The target is the bacterial large ribosomal subunit protein uL18.

Target sequence: MVNKKSRNAERIRRHKRVRTKISGTPECPRLNVFRSNANIEVQVIDDVNRTTLVSASSVQMKLENGGNVEAARQVGAEIAKRAQEKGIKHVVFDRGGYVYTGRVKALAEAAREAGLEF

Starting binder sequence: DNVDDEEGDETLQAAMRVLARMREYRKSGGRGFSRRDKRQIIRSARRTIRRARRLIREFEEADEEDPEYKDDDEYYIHNLRTVVKVLEEKLRKL

Here is the predicted structure of the unmutated complex.
């Protein structure tokens, strides 16, 4: 019997489970995402000092529709702007238990396009 | 089995721990650290970089053959590249 290569992927497997938490540092803070059906929020967190360095959300920005990809892109661009104003250049992205697609991915890509490195 | 995701998460966590140790070393000017401690920090950083680079290659190769998990793999690839860049930068200053 042959291994189910097409299903199992070569050397990489895809299983969903409770993830171990990524920890941010002052040198490379954690970009954490929270998503609801209606809104999206993001924080840049220094876990060493237990401090939220900057944040942005579709609610705070008063976006007309906070639940779509466009809102995610706007929030991503805004968090990148705010992070750079604080001298934050590198982050590690914490997808917050969500699959890296859709609104979460759009936020990350917009933040990257706006100059945040990750 | 979720071995690849677990290894990705473990590598990112290890990178962050090494960065924290490098920061402590730099802030103290090396005070309280032996030569052995410094060598261990450097060795841990290099090991983490090698593991991160290997995982990036494995994800990219897997995605070329089967893009089903490409989005999930991009998450790890981006984060792993970032920690490699930051670790290399801090290692040069150590």
């Amino acid at each position: 019997m042959v291994n189910k290569k097409s299903r199992n992927a070569e050397r990489i497997r895809r299983h969903k489970r409770v993830r171990t938490k990524i920890s941010g540092t002052p040198e490379c803070p954690r970009l954490n995402v929270f998503r609801s059906n209606a809104n999206i929020e993001v924080q840049v967190i220094d876990d060493v000092n237990r401090t939220t360095l900057v944040s942005a959300s579709s609610v705070q920005m008063k976006l007309e529709n906070g639940g779509n990809v466009e809102a995610a892109r706007q929030v991503g661009a805004e968090i990148a702007k705010r992070a750079q104003e604080k001298g934050i250049k590198h982050v590690v992205f914490d997808r917050g238990g969500y699959v890296y697609t859709g609104r979460v991915k759009a936020l990350a890509e917009a933040a990257r396009e706006a100059g945040l490195e990750f | 089995d979720n071995v690849d995701d677990e290894e990705g998460d473990e590598t990112l966590q290890a990178a962050m721990r090494v960065l924290a140790r490098m920061r402590e070393y730099r802030k103290s000017g090396g005070r309280g650290f032996s030569r052995r401690d410094k060598r261990q920090i450097i060795r841990s950083a290099r090991r983490t970089i090698r593991r991160a680079r290997r995982l990036i290659r494995e994800f990219e190769e897997a995605d070329e053959e089967d893009p089903e998990y490409k989005d999930d793999d991009e998450y790890y690839i981006h984060n792993l590249r970032t920690v490699v860049k930051v670790l290399e930068e801090k290692l040069r200053k150590l």

Structures and outcomes alike are computed, not measured, with each effect reflecting how a predicted interface is rated.

## Design 1: position 72

Asp72, in the binder's third helix, forms a salt bridge with the target's Arg95. What happens with glutamate in place of Asp72?

The modelled interface improves, and this becomes the working design. Glu72 keeps the salt bridge, while the binder's Tyr76 gains a hydrogen bond to the same arginine and its Met16 settles against target Gly24. The extra methylene may preserve the charge pair while letting nearby residues fit better.

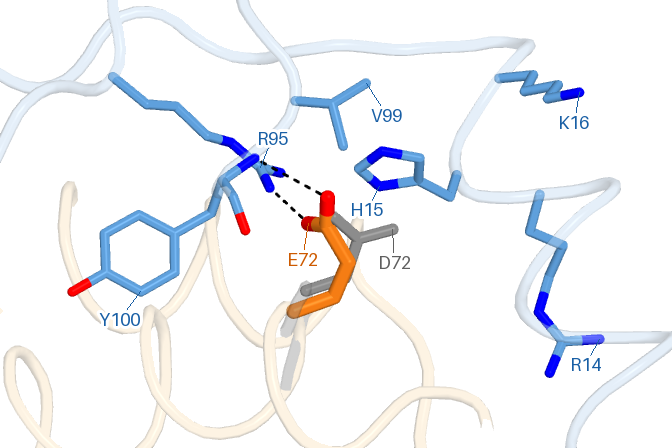
Glutamate (orange) in place of Asp72 (gray), with target residues in blue, including Arg14, His15, Arg95 and Tyr100. Each close-up shows one of several predicted models, with close polar atoms joined by dashes; the text follows the consensus of the predictions, so the two can differ.

## Design 2: position 5

Asp5, early in the binder's first helix, only grazes target Arg11. How does proline in place of Asp5 fare?

The substitution is computed to be favorable and is carried forward. Pro5 rests against Arg11 and His15 on a target helix. Proline is often comfortable at the start of a helix, and its compact ring probably offers a snug packing surface here.

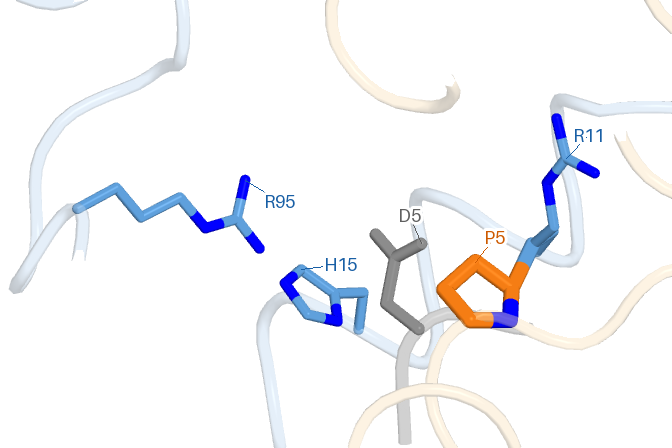
Proline in place of Asp5, with target Arg11, His15 and Arg95.

## Design 3: position 73

In the working design, Asp73 of the third helix makes a salt bridge to target Arg11. What follows from tyrosine in place of Asp73?

The modelled interface improves, so the tyrosine stays. It gives up the salt bridge and lies against target Ile12. The binder's Asp1 now meets target Lys4, and its Val3 gains packing and a backbone hydrogen bond with target Asn8, although its Asp4 loses a salt bridge to target Arg14. Covering a hydrophobic side chain and engaging the binder's N-terminus plausibly outweigh the lost charge pairs.

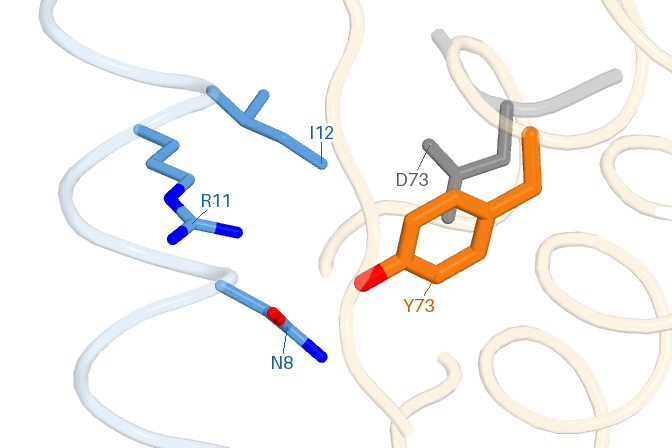
Tyrosine in place of Asp73, with target Asn8, Arg11 and Ile12.

## Design 4: positions 5 and 6

The binder's Pro5 now touches target Arg11, Ile12 and His15, while neighboring Glu6 only brushes that histidine. What is the effect of serine in place of Pro5 together with tyrosine in place of Glu6?

The pair is computed to be unfavorable, and neither is kept. Ser5 contacts only His15, adding a backbone hydrogen bond, and Tyr6 reaches target Val18. Binder Phe59 picks up target Ile12, but the binder's N-terminus lets go of target Lys4 and Asn8. Losing the proline may be responsible, though the two substitutions cannot be separated.

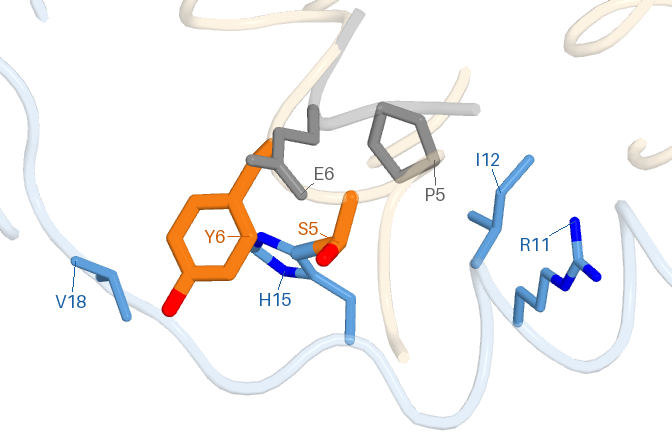
Serine in place of Pro5 and tyrosine in place of Glu6, with target Arg11, Ile12, His15 and Val18.

## Design 5: position 71

Asp71, in the binder's third helix, sits against target Tyr100 and Lys105 and forms a salt bridge with the lysine. What does proline in place of Asp71 do?

The modelled interface deteriorates, and Asp71 is retained. Pro71 touches target Tyr100 and Thr101 but no longer Lys105. The likely cost is the salt bridge, which an uncharged ring cannot supply.

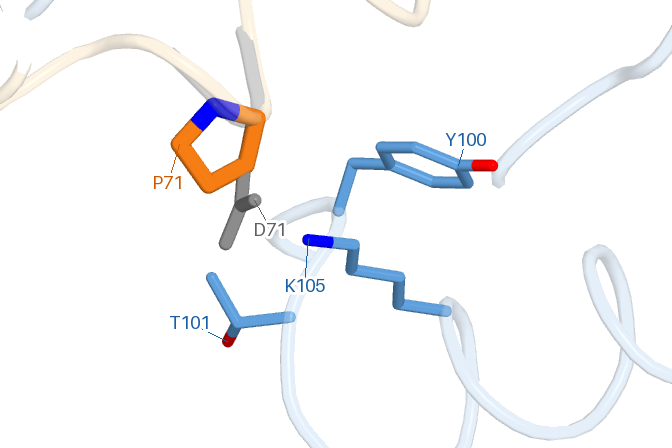
Proline in place of Asp71, with target Tyr100, Thr101 and Lys105.

## Design 6: position 16

Met16, in the binder's first helix, nestles among the target's loop residues Ile22, Ser23, Gly24 and Cys28 and its strand residue Val92. How does glutamine in place of Met16 compare?

It is computed to be unfavorable, so methionine stays. Gln16 hydrogen-bonds to the backbone of target Ser23 and Cys28, and to Thr25, which it also lies against. Contact with Ile22 and Val92 disappears, as does a hydrogen bond from binder Asp9 to target Thr20. The new polar bonds apparently fail to repay the lost nonpolar packing and the cost of stripping water from an amide.

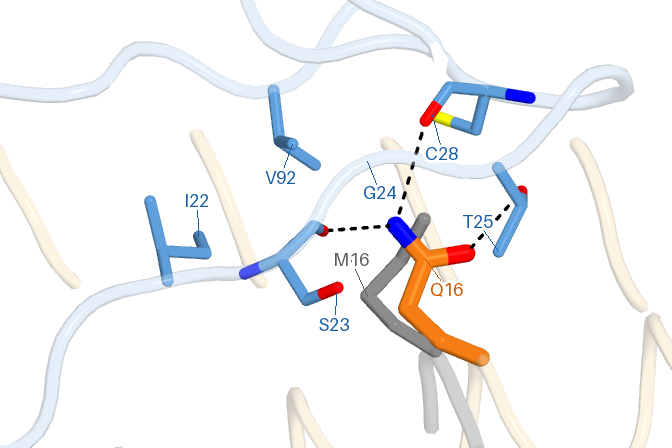
Glutamine in place of Met16, with target Ile22, Ser23, Gly24, Thr25, Cys28 and Val92.

## Design 7: position 5

The binder's Pro5 fits against Arg11, Ile12 and His15 on the target helix. What comes of tyrosine in place of Pro5?

The modelled interface deteriorates sharply, and the working design keeps its proline. Tyr5 contacts a shifted patch, target Ile12, Arg13 and Arg14, while the binder's Asp1 and Val3 lose their hold on target Lys4 and Asn8. Those contacts also vanish in the design containing Ser5, suggesting that proline's rigid shape helps position the N-terminus.

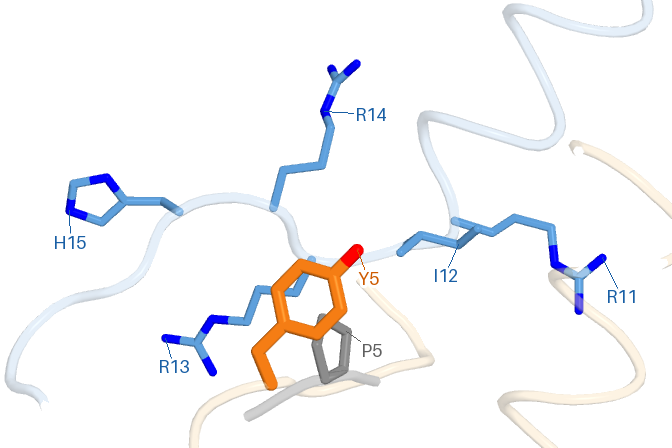
Tyrosine in place of Pro5, with target residues Arg11 through His15.

## Design 8: position 2

Asn2, in the binder's opening loop, makes only glancing contact with target Lys4, Asn8 and Arg11. What does aspartate in place of Asn2 bring?

The modelled interface is essentially unchanged, and the substitution is not adopted. Asp2 forms salt bridges with target Arg7 and Arg11, while binder Tyr75 loses a hydrogen bond to the backbone of target Phe93. The changes may cancel, or charge pairs on a flexible end may simply be worth little.

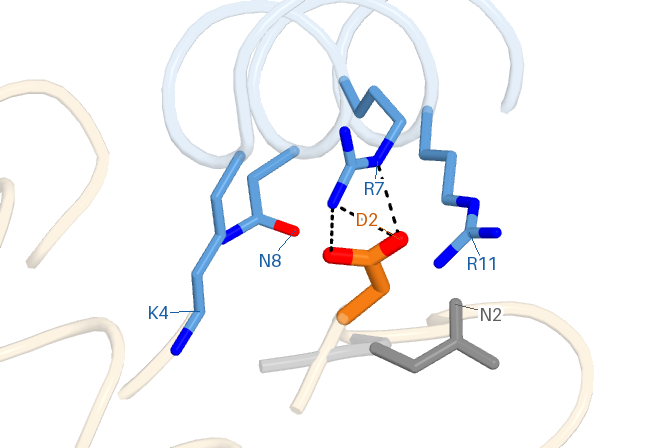
Aspartate in place of Asn2, with target Lys4, Arg7, Asn8 and Arg11.

## Design 9: position 12

Leu12, in the binder's first helix, leans on target Ile22. How does the design respond to glutamate in place of Leu12?

This is computed to be strongly unfavorable, and leucine remains. Glu12 still touches Ile22, but binder Asp9 parts from target Thr20, and binder Met16 trades target Gly24 for Thr25. A carboxylate pressed against a hydrophobic side chain probably sheds water without finding a compensating partner.

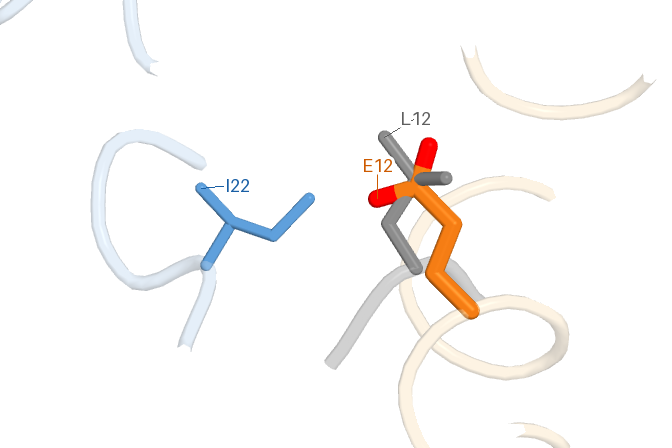
Glutamate in place of Leu12, with target Ile22.

## Design 10: positions 1 and 13

The binder's terminal Asp1 touches target Lys4, and Gln13 in its first helix hydrogen-bonds to the backbone of target Lys21. What results from serine in place of Asp1 plus glutamate in place of Gln13?

With both present, the modelled interface improves, and both enter the working design. Ser1 makes a backbone hydrogen bond to target Asn8. Glu13 keeps the bond to Lys21 and adds packing against target Lys21 and Ile22, while binder Asp9 loses its hydrogen bond to target Thr20. From this design alone, either substitution could explain the gain.

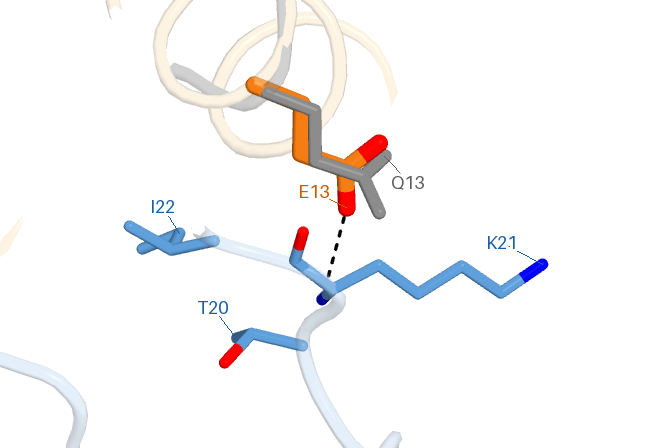
Glutamate in place of Gln13, with target Thr20, Lys21 and Ile22.

## Design 11: position 13

The binder's Glu13 lies along target Lys21 and Ile22 and bonds to the lysine's backbone. With binder Ser1 retained, what happens with glutamine in place of Glu13?

The reversal is computed to be about neutral, and the working design keeps Glu13. Gln13 holds the backbone bond but loses the packing. Binder Asp9 regains its bond to target Thr20, and binder Glu65 pairs with target Lys4. Charge at position 13 seems to matter little, which points to Ser1 as the likelier source of the preceding gain.

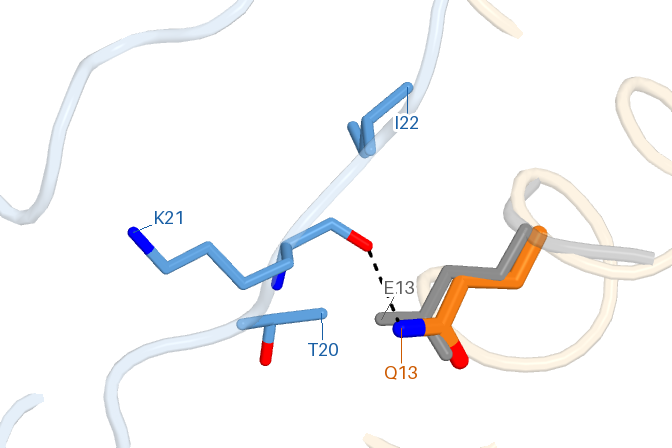
Glutamine in place of Glu13, with target Thr20, Lys21 and Ile22.

## Design 12: position 13

Glu13 of the binder still reaches the target loop at Lys21 and Ile22. How does aspartate in place of Glu13 fare?

The modelled interface deteriorates, so aspartate is set aside. Asp13 hardly reaches either residue, and the backbone hydrogen bond is gone. Since glutamate and glutamine perform alike and aspartate is one methylene shorter, length appears to be what counts.

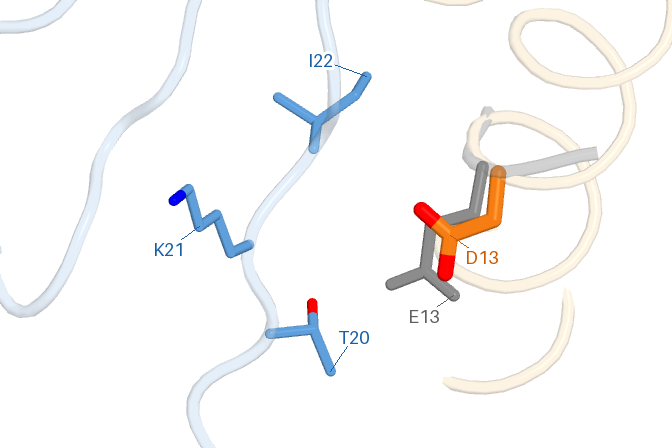
Aspartate in place of Glu13, with target Thr20, Lys21 and Ile22.

## Design 13: position 23

Arg23, farther along the binder's first helix, contacts target Pro26 and Glu27, forming a salt bridge with the latter. What is the effect of tyrosine in place of Arg23?

Tyrosine is computed to be favorable and joins the working design. Tyr23 gives up Glu27, stays against Pro26 and reaches target Val48. An aromatic ring spanning these two nonpolar loop residues is plausibly worth more than the charge pair it replaces.

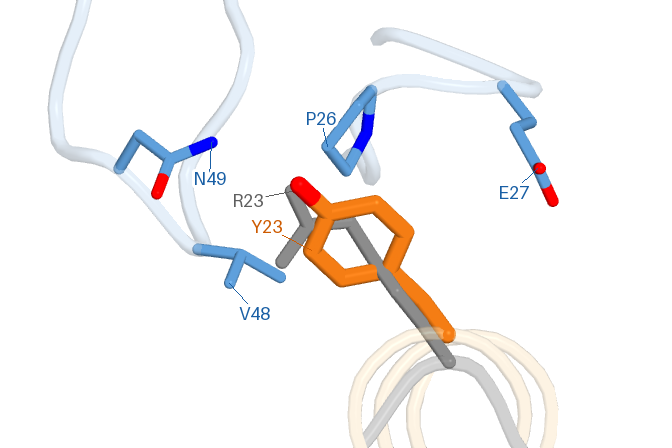
Tyrosine in place of Arg23, with target Pro26, Glu27, Val48 and Asn49.

## Design 14: position 75

Tyr75, in the binder's third helix, is tucked against target Phe93, Arg95 and Tyr100. What does phenylalanine in place of Tyr75 do?

The modelled interface holds about level, and tyrosine is kept. Phe75 touches the same three residues. Among other shifts, binder Val83 gains contact with target Val92, while binder Glu74 loses its salt bridge to target Lys105. The ring, more than the hydroxyl, seems to do the work.

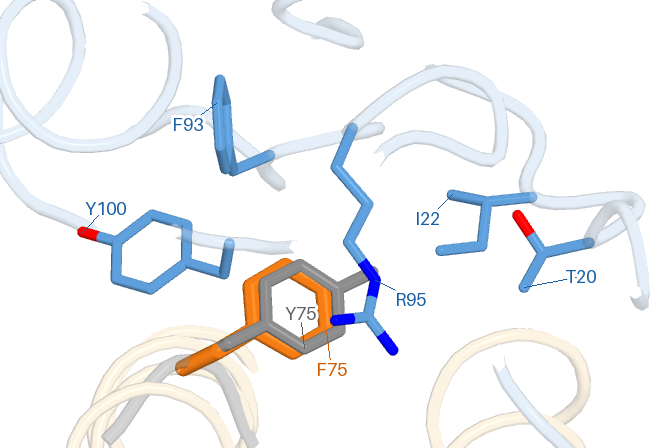
Phenylalanine in place of Tyr75, with target Phe93, Arg95 and Tyr100 among the residues drawn.

## Design 15: position 78

His78, on the binder's third helix, rests on target Arg112 and Phe118. How does glutamate in place of His78 compare?

Little changes in the computed outcome, so His78 stays. Glu78 touches Arg112 without forming a salt bridge and leaves Phe118. Binder Tyr75 and Thr82 gain hydrogen bonds to the target backbone, while binder Asn79 and Lys85 lose some packing. These gains and losses may offset each other.

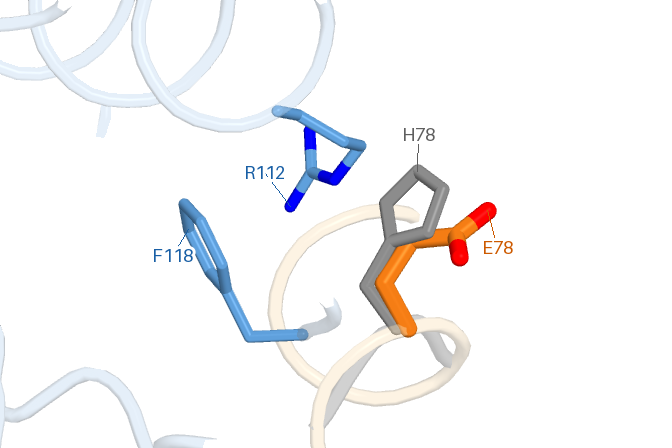
Glutamate in place of His78, with target Arg112 and Phe118.

## Design 16: position 75

The binder's Tyr75 contacts target Phe93, Arg95 and Tyr100. What follows from tryptophan in place of Tyr75?

The substitution is computed to be roughly neutral and is not carried forward. Trp75 keeps those partners, adds target Thr20 and Ile22, and hydrogen-bonds to the Phe93 backbone. However, binder Leu12 and Glu13 lose Ile22, and binder Tyr76 loses its bond to Arg95. The larger ring appears to win contacts at its neighbors' expense.

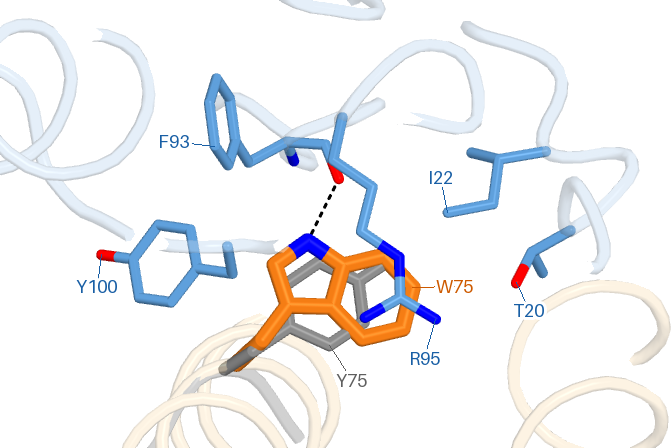
Tryptophan in place of Tyr75, with target Thr20, Ile22, Phe93, Arg95 and Tyr100.

## Design 17: position 82

Thr82, in the binder's third helix, abuts target Phe118. What happens with valine in place of Thr82?

The modelled interface is much the same, and threonine remains. Val82 keeps Phe118 and adds target His90. Both side chains are small and branched, so shape may matter more here than polarity.

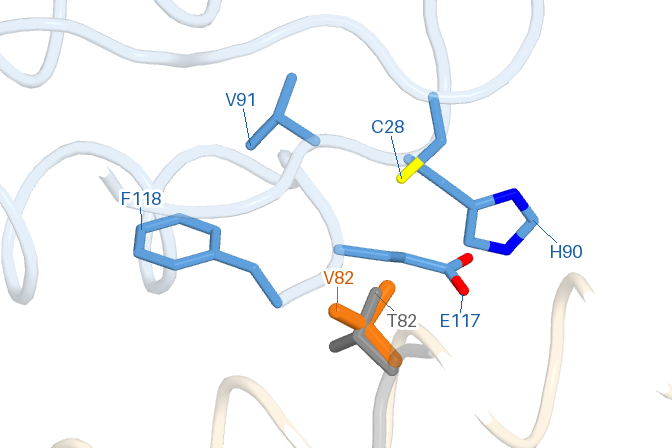
Valine in place of Thr82, with target Cys28, His90, Val91, Glu117 and Phe118.

## The best design and what the target favors

The best overall is Design 13, whose interface is confidently predicted and computed to be far more favorable than that of the starting binder. It differs from the start by carrying Ser1, Pro5, Glu13, Tyr23, Glu72 and Tyr73.

Its sequence: SNVDPEEGDETLEAAMRVLARMYEYRKSGGRGFSRRDKRQIIRSARRTIRRARRLIREFEEADEEDPEYKDEYEYYIHNLRTVVKVLEEKLRKL

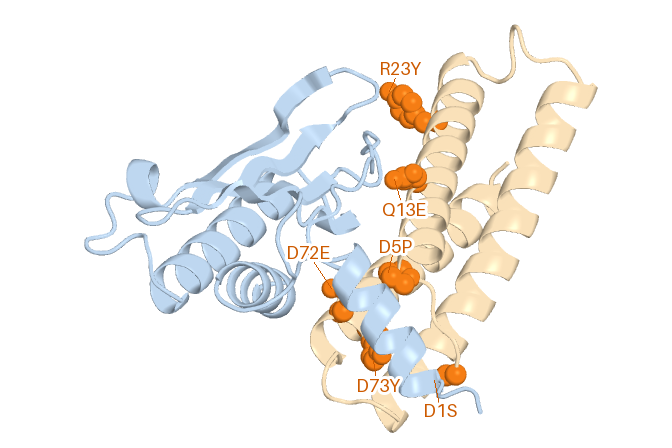
The whole final complex, with the target pale blue, the binder pale orange and side chains that differ from the start as orange spheres.

The predictions favor a binder that engages uL18 through its first and third helices and its N-terminus. The first helix does best with nonpolar Leu12 and Met16 against the target surface around Ile22, Cys28 and Val92, and with tyrosine at 23 spanning target Pro26 and Val48. Binder position 13 calls for the reach of glutamate or glutamine. Along the target helix bearing Asn8, Ile12 and His15, the favored binder residues are Pro5, Tyr73 and probably Ser1.

On the third helix, the predictions favor acidic side chains facing basic ones: aspartate at 71 for target Lys105 and glutamate at 72 for target Arg95. Binder position 75 accepts tyrosine, phenylalanine or tryptophan, 78 accepts histidine or glutamate, and 82 accepts threonine or valine.

The binder substitutions most strongly disfavored in the models are glutamate at 12 and tyrosine at 5, followed by glutamine at 16, aspartate at 13 and proline at 71. Extra salt bridges or hydrogen bonds do not by themselves promise tighter predicted binding, especially when they displace nonpolar packing.